# Side-chain swaps in a minibinder against a clan AA aspartic protease

The target is a clan AA aspartic protease from Sphingobacteriaceae, possibly one domain of the full protein.

Target sequence: MEEFIIPLQLINLQGDGFHLLVEVFVYGQSFNLVLDTGASKTSLDKDTITLLLEGEDTIQHLPDQHAVGLGTTTMERYIAVLPEFKIGDLGITAYEVPVFDLSTIKYAYEQLNLPSVIGVLGGDILVEYQAVIDYKSLIMRLCK

Starting binder: GEEEEEEREEVLRKMKRAVKAIVRKYRGKARFNSIIDVQFFAQQLVEKHEDKLEDFDKEEVLALLVLLLWRAYVSGDDDDLDAALAFV

Predicted complex (target, then binder):
Amino acid sequence: MEEFIIPLQLINLQGDGFHLLVEVFVYGQSFNLVLDTGASKTSLDKDTITLLLEGEDTIQHLPDQHAVGLGTTTMERYIAVLPEFKIGDLGITAYEVPVFDLSTIKYAYEQLNLPSVIGVLGGDILVEYQAVIDYKSLIMRLCK
Amino acid sequence: GEEEEEEREEVLRKMKRAVKAIVRKYRGKARFNSIIDVQFFAQQLVEKHEDKLEDFDKEEVLALLVLLLWRAYVSGDDDDLDAALAFV
Repeated sequence: MEEFIIPLQLINLQGDGFHLLVEVFVYGQSFNLVLDTGASKTSLDKDTITLLLEGEDTIQHLPDQHAVGLGTTTMERYIAVLPEFKIGDLGITAYEVPVFDLSTIKYAYEQLNLPSVIGVLGGDILVEYQAVIDYKSLIMRLCK
Repeated sequence: GEEEEEEREEVLRKMKRAVKAIVRKYRGKARFNSIIDVQFFAQQLVEKHEDKLEDFDKEEVLALLVLLLWRAYVSGDDDDLDAALAFV
């Protein structure tokens, strides 16, 4: 079993609020994800992934349901298959990941002069690779 | 200019006041599992309260809602919502 030590970036949201960012790589390009233990699955920005995969693969529309807040009944989802997805030296091939329009979150980060983000790292990765989040050292340990 | 800057600041103050009033109506009534849920809920709030938000830029309103709700969500209790509302 191999261990991977992933640096985390602590982001201050103008006061006592904090987020953790994780650097990931898609087609060798670096992106930031919000580390989100409340999310069951990793999710990426549809427009970003569409541009990155243009001319290679297509994003598939799959009907899905997601109840959110008061009275939400359905939410359509798209699935992208990333040929390669890396977190540090941990690589995943043919990674199937939901994509959504995350433009509001991206805009909010931009307005605060925070690093750009393209999504969230969620439970599918965190559980599969036995994540340990160390706030003291600002690292995440993954096991493959 | 200086006049344009003052007008922009006044618009921002009015927008923040309107957004805070809306968020307070949902104190203890909404739950979030992720920032994606927060974004979707913010979109619903803009639609539901269009009459109170129609004079403001929609993207700015949405961004402010997401940041306010997300800050409260990360903190995890009602006292932190009050702190987030005061910060904005």

All structures and binding effects described here are computed, not measured.

## The binder's central helices

The first candidate swaps binder Ile35, in helix 2, to Met, and computed binding stays level. The starting design has no reliable docked position to compare with. Met35 is modelled against target Val34, Ile105, Tyr109 and Val120, with a backbone hydrogen bond to Asp36, but this brings no advantage. The start remains the parent, the best design so far and the one each new candidate is built on.

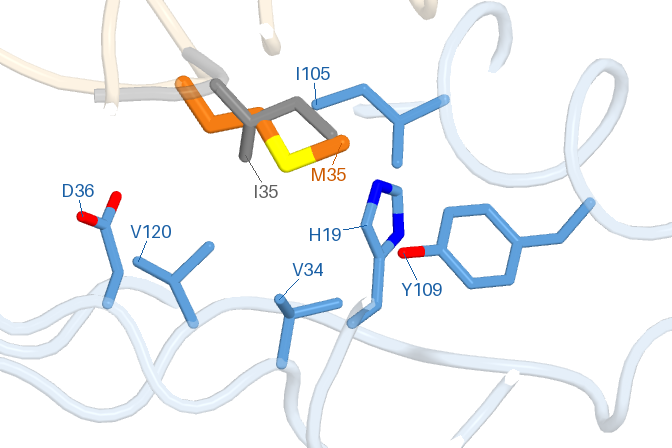
Binder Ile35 to Met, with the old side chain gray, the new one orange, and target residues including Val34, Ile105, Tyr109 and Val120 blue. In every panel, a dashed line is a polar contact in that particular model; the text follows the consensus of the predictions, so the two can differ.

Gln39 to Glu in helix 2, together with Phe87 to Leu in helix 4, underperforms in silico. One swap adds a negative charge and the other removes an aromatic ring, but neither parent nor candidate docks convincingly, so contacts cannot explain the drop. Both are discarded.

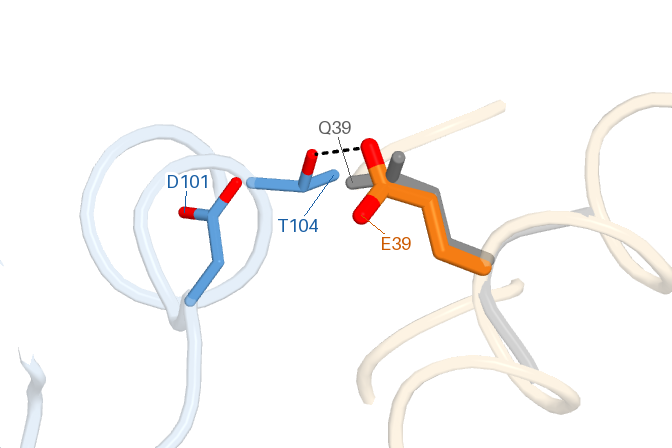
Gln39 to Glu near target Asp101 and Thr104, with the old binder laid onto the new pose.

In helix 3, the pairing of Glu60 to Ile with Leu62 to Met is predicted to be harmful. The binder's placement is again too uncertain to give a structural reason, and the parent stays.

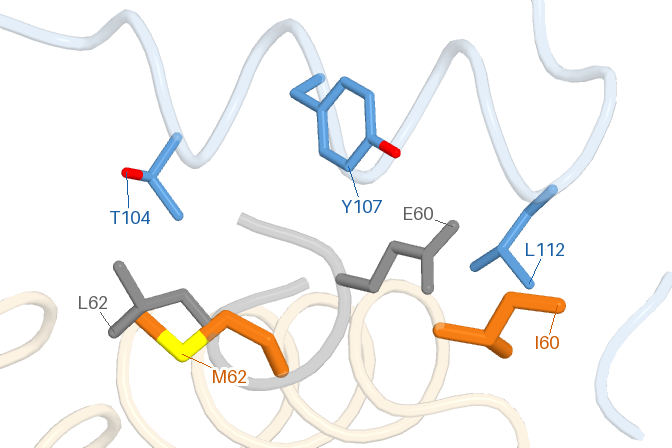
Leu62 to Met and Glu60 to Ile, with target Thr104, Tyr107 and Leu112.

With Val66 to Phe, also in helix 3, computed binding goes up sharply. The binder now has a credible pose, in which the ring lies against Thr104, Ile105 and Ala108 of a target helix. Alanine's small side chain leaves room on that surface, and a phenyl ring plausibly fills space that valine cannot reach. This candidate becomes the parent.

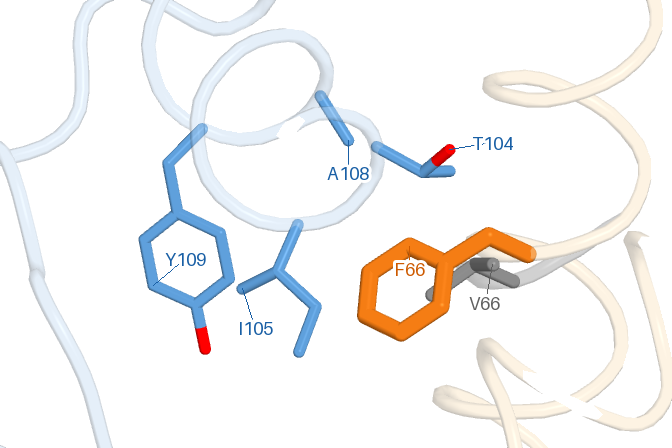
Val66 to Phe beside target Thr104, Ile105, Ala108 and Tyr109.

## The Thr73 loop and the length of helix 3

The next candidate combines Gln44 to Glu in helix 2 with Leu62 to Asn in helix 3, and it outperforms the parent in silico. Gln44 touches and hydrogen-bonds to target Thr73, whereas Glu44 bonds to both Thr72 and Thr73, as suits a carboxylate facing hydroxyl groups. Position 62 only grazes target Thr104 either way.

Elsewhere, binder Phe40 shifts from target Thr73 to Phe100, binder Gln43 bonds to Thr104, and binder Glu60 meets Tyr107. The glutamate is the more obvious explanation, but neither swap is tested alone. Both are carried forward.

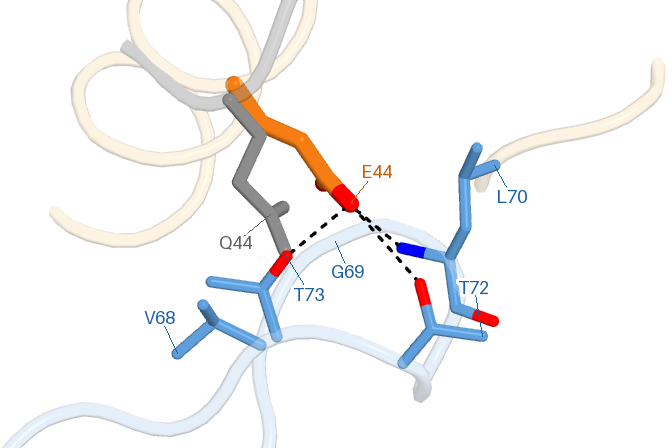
Gln44 to Glu at the target loop carrying Leu70, Thr72 and Thr73.

Swapping Trp70 to Phe in helix 3 and Phe87 to Thr in helix 4 is predicted to be harmless, though no improvement. Phe70 keeps the tryptophan's contacts with target Leu13 and His19, loses Val34, and rests against Tyr109 instead of hydrogen-bonding to it. Position 87 only brushes target Gln14 in both forms. New contacts from binder Leu67 to target Leu13 and from binder Tyr73 to target Asp36 may offset the losses. The parent is retained.

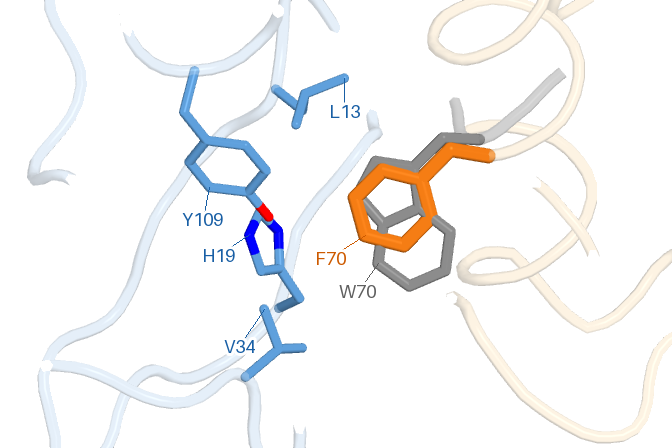
Trp70 to Phe among target Leu13, His19, Val34 and Tyr109.

Glu59 to Arg, in helix 3, leaves computed binding unchanged. Both side chains lean on target Tyr107, which suggests that the contact depends on their aliphatic stems more than their charge. Glu59 stays.

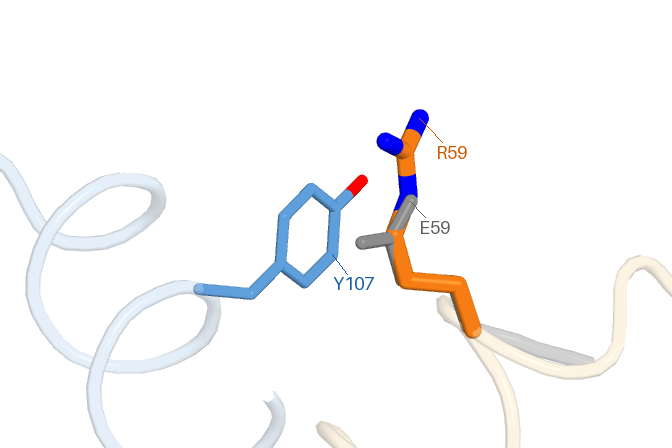
Glu59 to Arg next to target Tyr107.

## Around target Val34 and Leu13

Ile35 to Met is tried on the present parent, and computed binding goes up. Ile35 already touches target Ile105, Tyr109 and Val120 and makes the backbone hydrogen bond to Asp36. Methionine preserves all this and also reaches Val34, probably because it is longer and unbranched. Binder Ile36 picks up target Ser43, while binder Phe66 loses Tyr109 and binder Trp70 loses His19.

The same swap did nothing for the starting design, so its value seems to depend on the other changes, perhaps on Phe66 settling the pose. Met35 joins the parent.

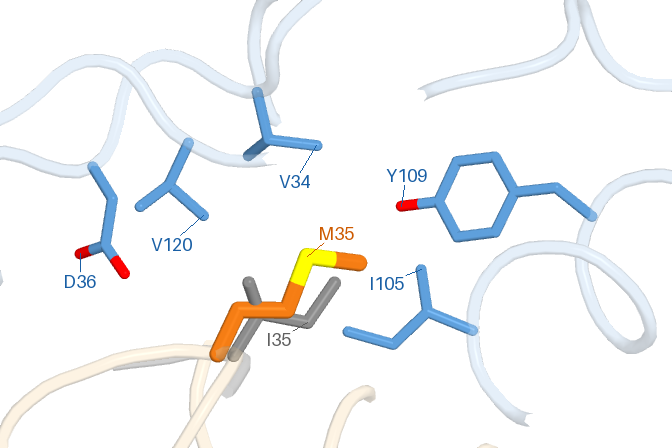
Ile35 to Met with target Val34, Asp36, Ile105, Tyr109 and Val120.

Phe32 to Pro, in the loop before helix 2, and Val74 to Leu, in helix 3, are together predicted to be helpful. Position 32 has no persistent target contact before or after. Leu74 keeps valine's contacts with target Gly17 and His19 and extends to Leu13. Binder Phe87 also gains target Leu112, although binder Asn33 loses a backbone hydrogen bond to Ala39.

The longer leucine may improve the hydrophobic fit, and proline may stiffen the loop, but their contributions cannot be separated. The pair passes into the parent.

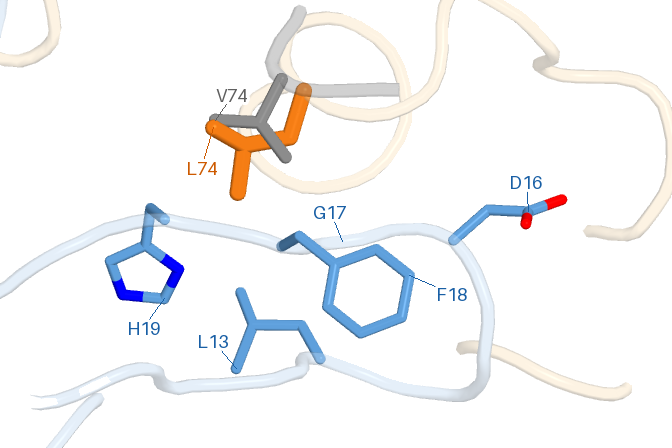
Val74 to Leu beside target Leu13, Gly17 and His19.

When Asp37 to Glu in helix 2 is combined with Phe87 to Leu, computed binding goes down. Asp37 scarcely reaches target Val68, while Glu37 sits against it and hydrogen-bonds to target His66. However, Phe87 lies against target Leu13, Gln14 and Leu112, and Leu87 merely skims the last two. Binder Trp70 also loses Val34, and binder Leu74 loses Leu13. The lost nonpolar packing may outweigh the new hydrogen bond, and neither swap is kept.

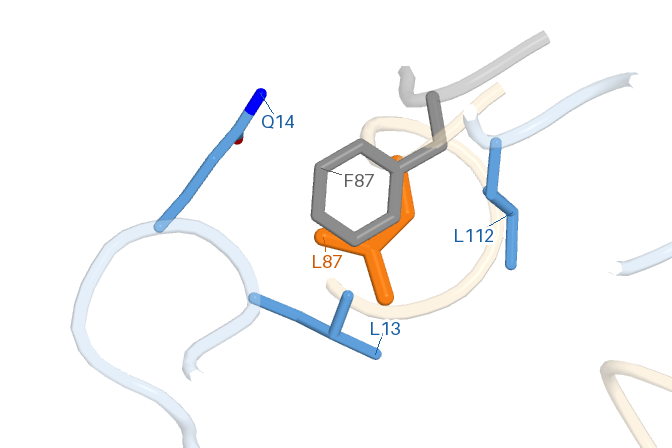
Phe87 to Leu near target Leu13, Gln14 and Leu112.

Asn33 to Ala, in the loop before helix 2, is predicted to be neutral. Either residue makes only glancing contact with target Asp36, Gly38 and Ala39, so the amide apparently contributes little. The parent keeps Asn33.

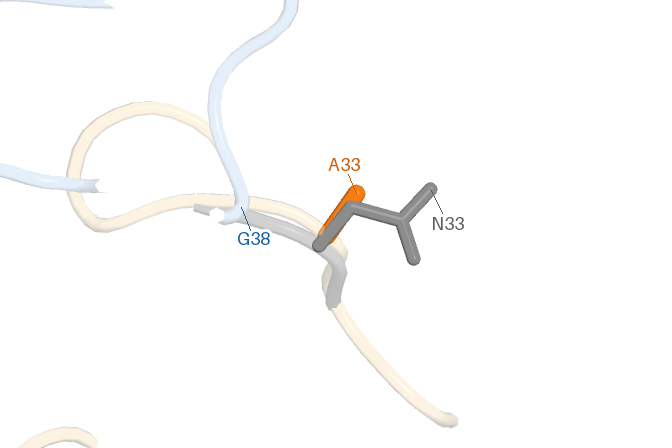
Asn33 to Ala near target Gly38.

## The target helix and the Gln14 loop

Phe66 to Tyr underperforms in silico by a wide margin. The ring still meets target Thr104, Ile105 and Ala108, so its immediate partners do not explain the fall. Further off, binder Ile36 loses target Phe100, binder Lys48 loses Leu70, and binder Trp70 trades Val34 for His19. One reading is that the added hydroxyl is costly to bury in a snug, largely nonpolar site and nudges the whole binder. Phe66 stays.

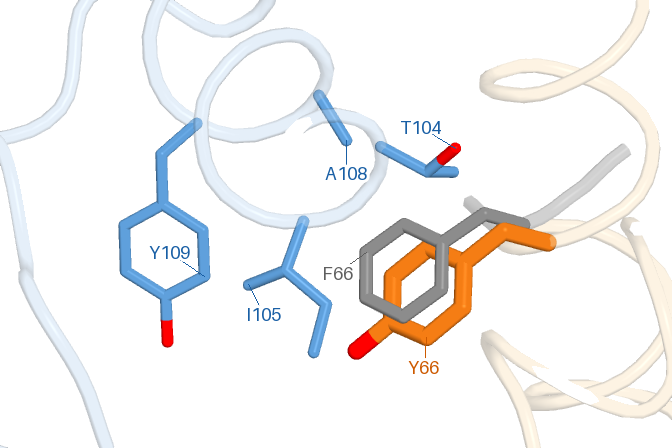
Phe66 to Tyr against target Thr104, Ile105, Ala108 and Tyr109.

Applied to this parent, Glu59 to Arg is again predicted to be harmless. The contact with target Tyr107 persists, and although binder Met35 slips off Tyr109, the overall result is level. The swap is not adopted.

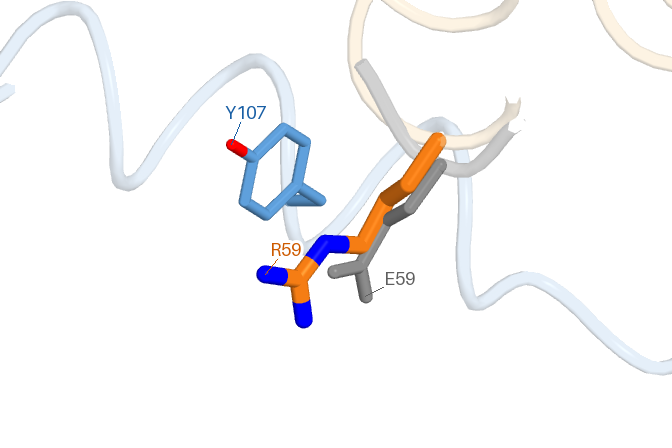
Glu59 to Arg alongside target Tyr107.

A candidate with both Glu59 to Arg and Arg71 to Leu, also in helix 3, performs on a par with the parent in silico. Position 59 still rests on target Tyr107. Arg71 hydrogen-bonds to the backbone of target Leu13 and Gln14, and leucine replaces those bonds with nonpolar contact to Leu13, apparently an even trade. Binder Phe87 moves from target Gln14 to Gln111. The parent is unchanged.

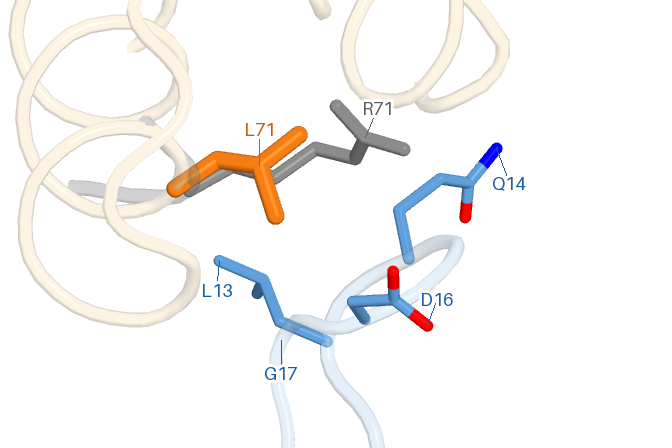
Arg71 to Leu by target Leu13, Gln14, Asp16 and Gly17.

## Helix 2 at target Leu70 and Phe100

For Phe41 to Ala in helix 2 with Phe87 to Leu, computed binding goes down steeply. Ala41 still touches target Gly69 and Leu70, but a methyl group covers much less than a ring. Leu87 gives up target Leu13, Gln14 and Leu112 and only grazes Gly15. Binder Tyr26 and Lys48 lose Leu70, and binder Trp70 loses Leu13.

Binder Leu45 now meets target Leu70, and hydrogen bonds form from binder Asp37 to the Gly69 backbone and from binder Trp70 to His19, evidently without compensating. Losing either ring could be responsible, and both swaps are dropped.

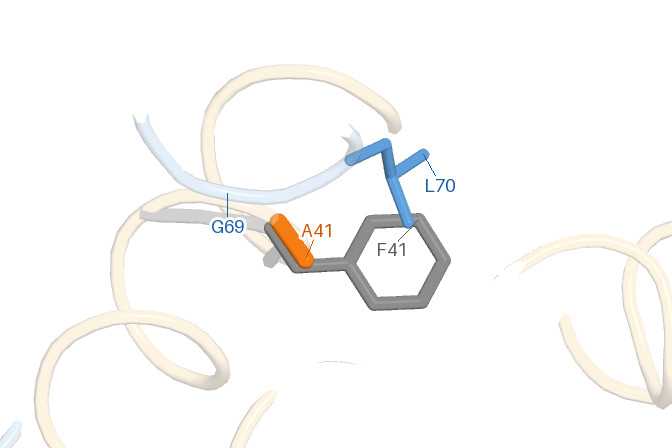
Phe41 to Ala at target Gly69 and Leu70.

Ile36 to Glu in helix 2, paired with Asn62 to Arg in helix 3, is predicted to be severely harmful. In the parent, Ile36 nestles among target Phe100, Leu102 and Val120, while Asn62 hardly touches Thr104. The candidate has no dependable pose at all. Placing a carboxylate in that hydrophobic patch is the likelier cause, though the arginine cannot be cleared. The parent stands.

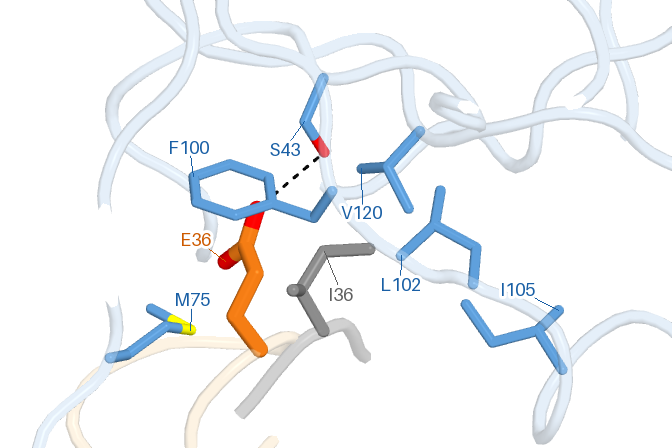
Ile36 to Glu among target residues including Phe100, Leu102, Ile105 and Val120.

## The resulting interface

The best design carries Phe32 to Pro, Ile35 to Met, Gln44 to Glu, Leu62 to Asn, Val66 to Phe and Val74 to Leu. It far outperforms the start in silico, and its interface is predicted with confidence.

Final binder: GEEEEEEREEVLRKMKRAVKAIVRKYRGKARPNSMIDVQFFAQELVEKHEDKLEDFDKEEVNALLFLLLWRAYLSGDDDDLDAALAFV

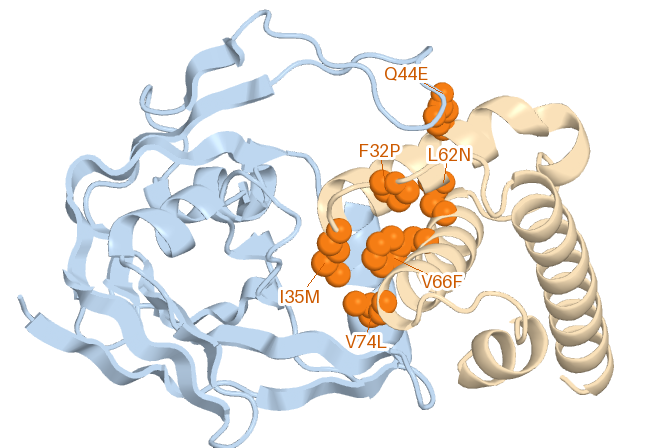
The whole final complex, with the target pale blue, the binder pale orange, and side chains that differ from the start as orange spheres.

The predictions favor a hydrophobic core carried by binder helices 2 and 3. The clearest preference is for phenylalanine at position 66, against target Thr104, Ile105 and Ala108, where both valine and tyrosine do much worse. With that in place, methionine is preferred at 35, reaching target Val34. Evidence from paired swaps also points to a nonpolar residue at 36 for target Phe100, Leu102 and Val120, a ring at 41 for Gly69 and Leu70, and leucine at 74 for Leu13.

Around this core, the models favor hydrogen-bonding side chains: Glu44 at target Thr72 and Thr73, Gln43 at Thr104, and Gln39 at the backbone of Asp101, Thr104 and Ile105. None of these is tested alone. Binder positions 33, 59 and 71 tolerate the alternatives tried, and 70 accepts either aromatic ring in the one pairing examined.

The predictions argue against a hydroxyl on the ring at 66 and, less directly, against charge at 36 or a small residue at 41. Leucine at 87 also deserves caution, since every candidate carrying it underperforms in silico, although it always comes with another swap and a candidate with threonine there holds level.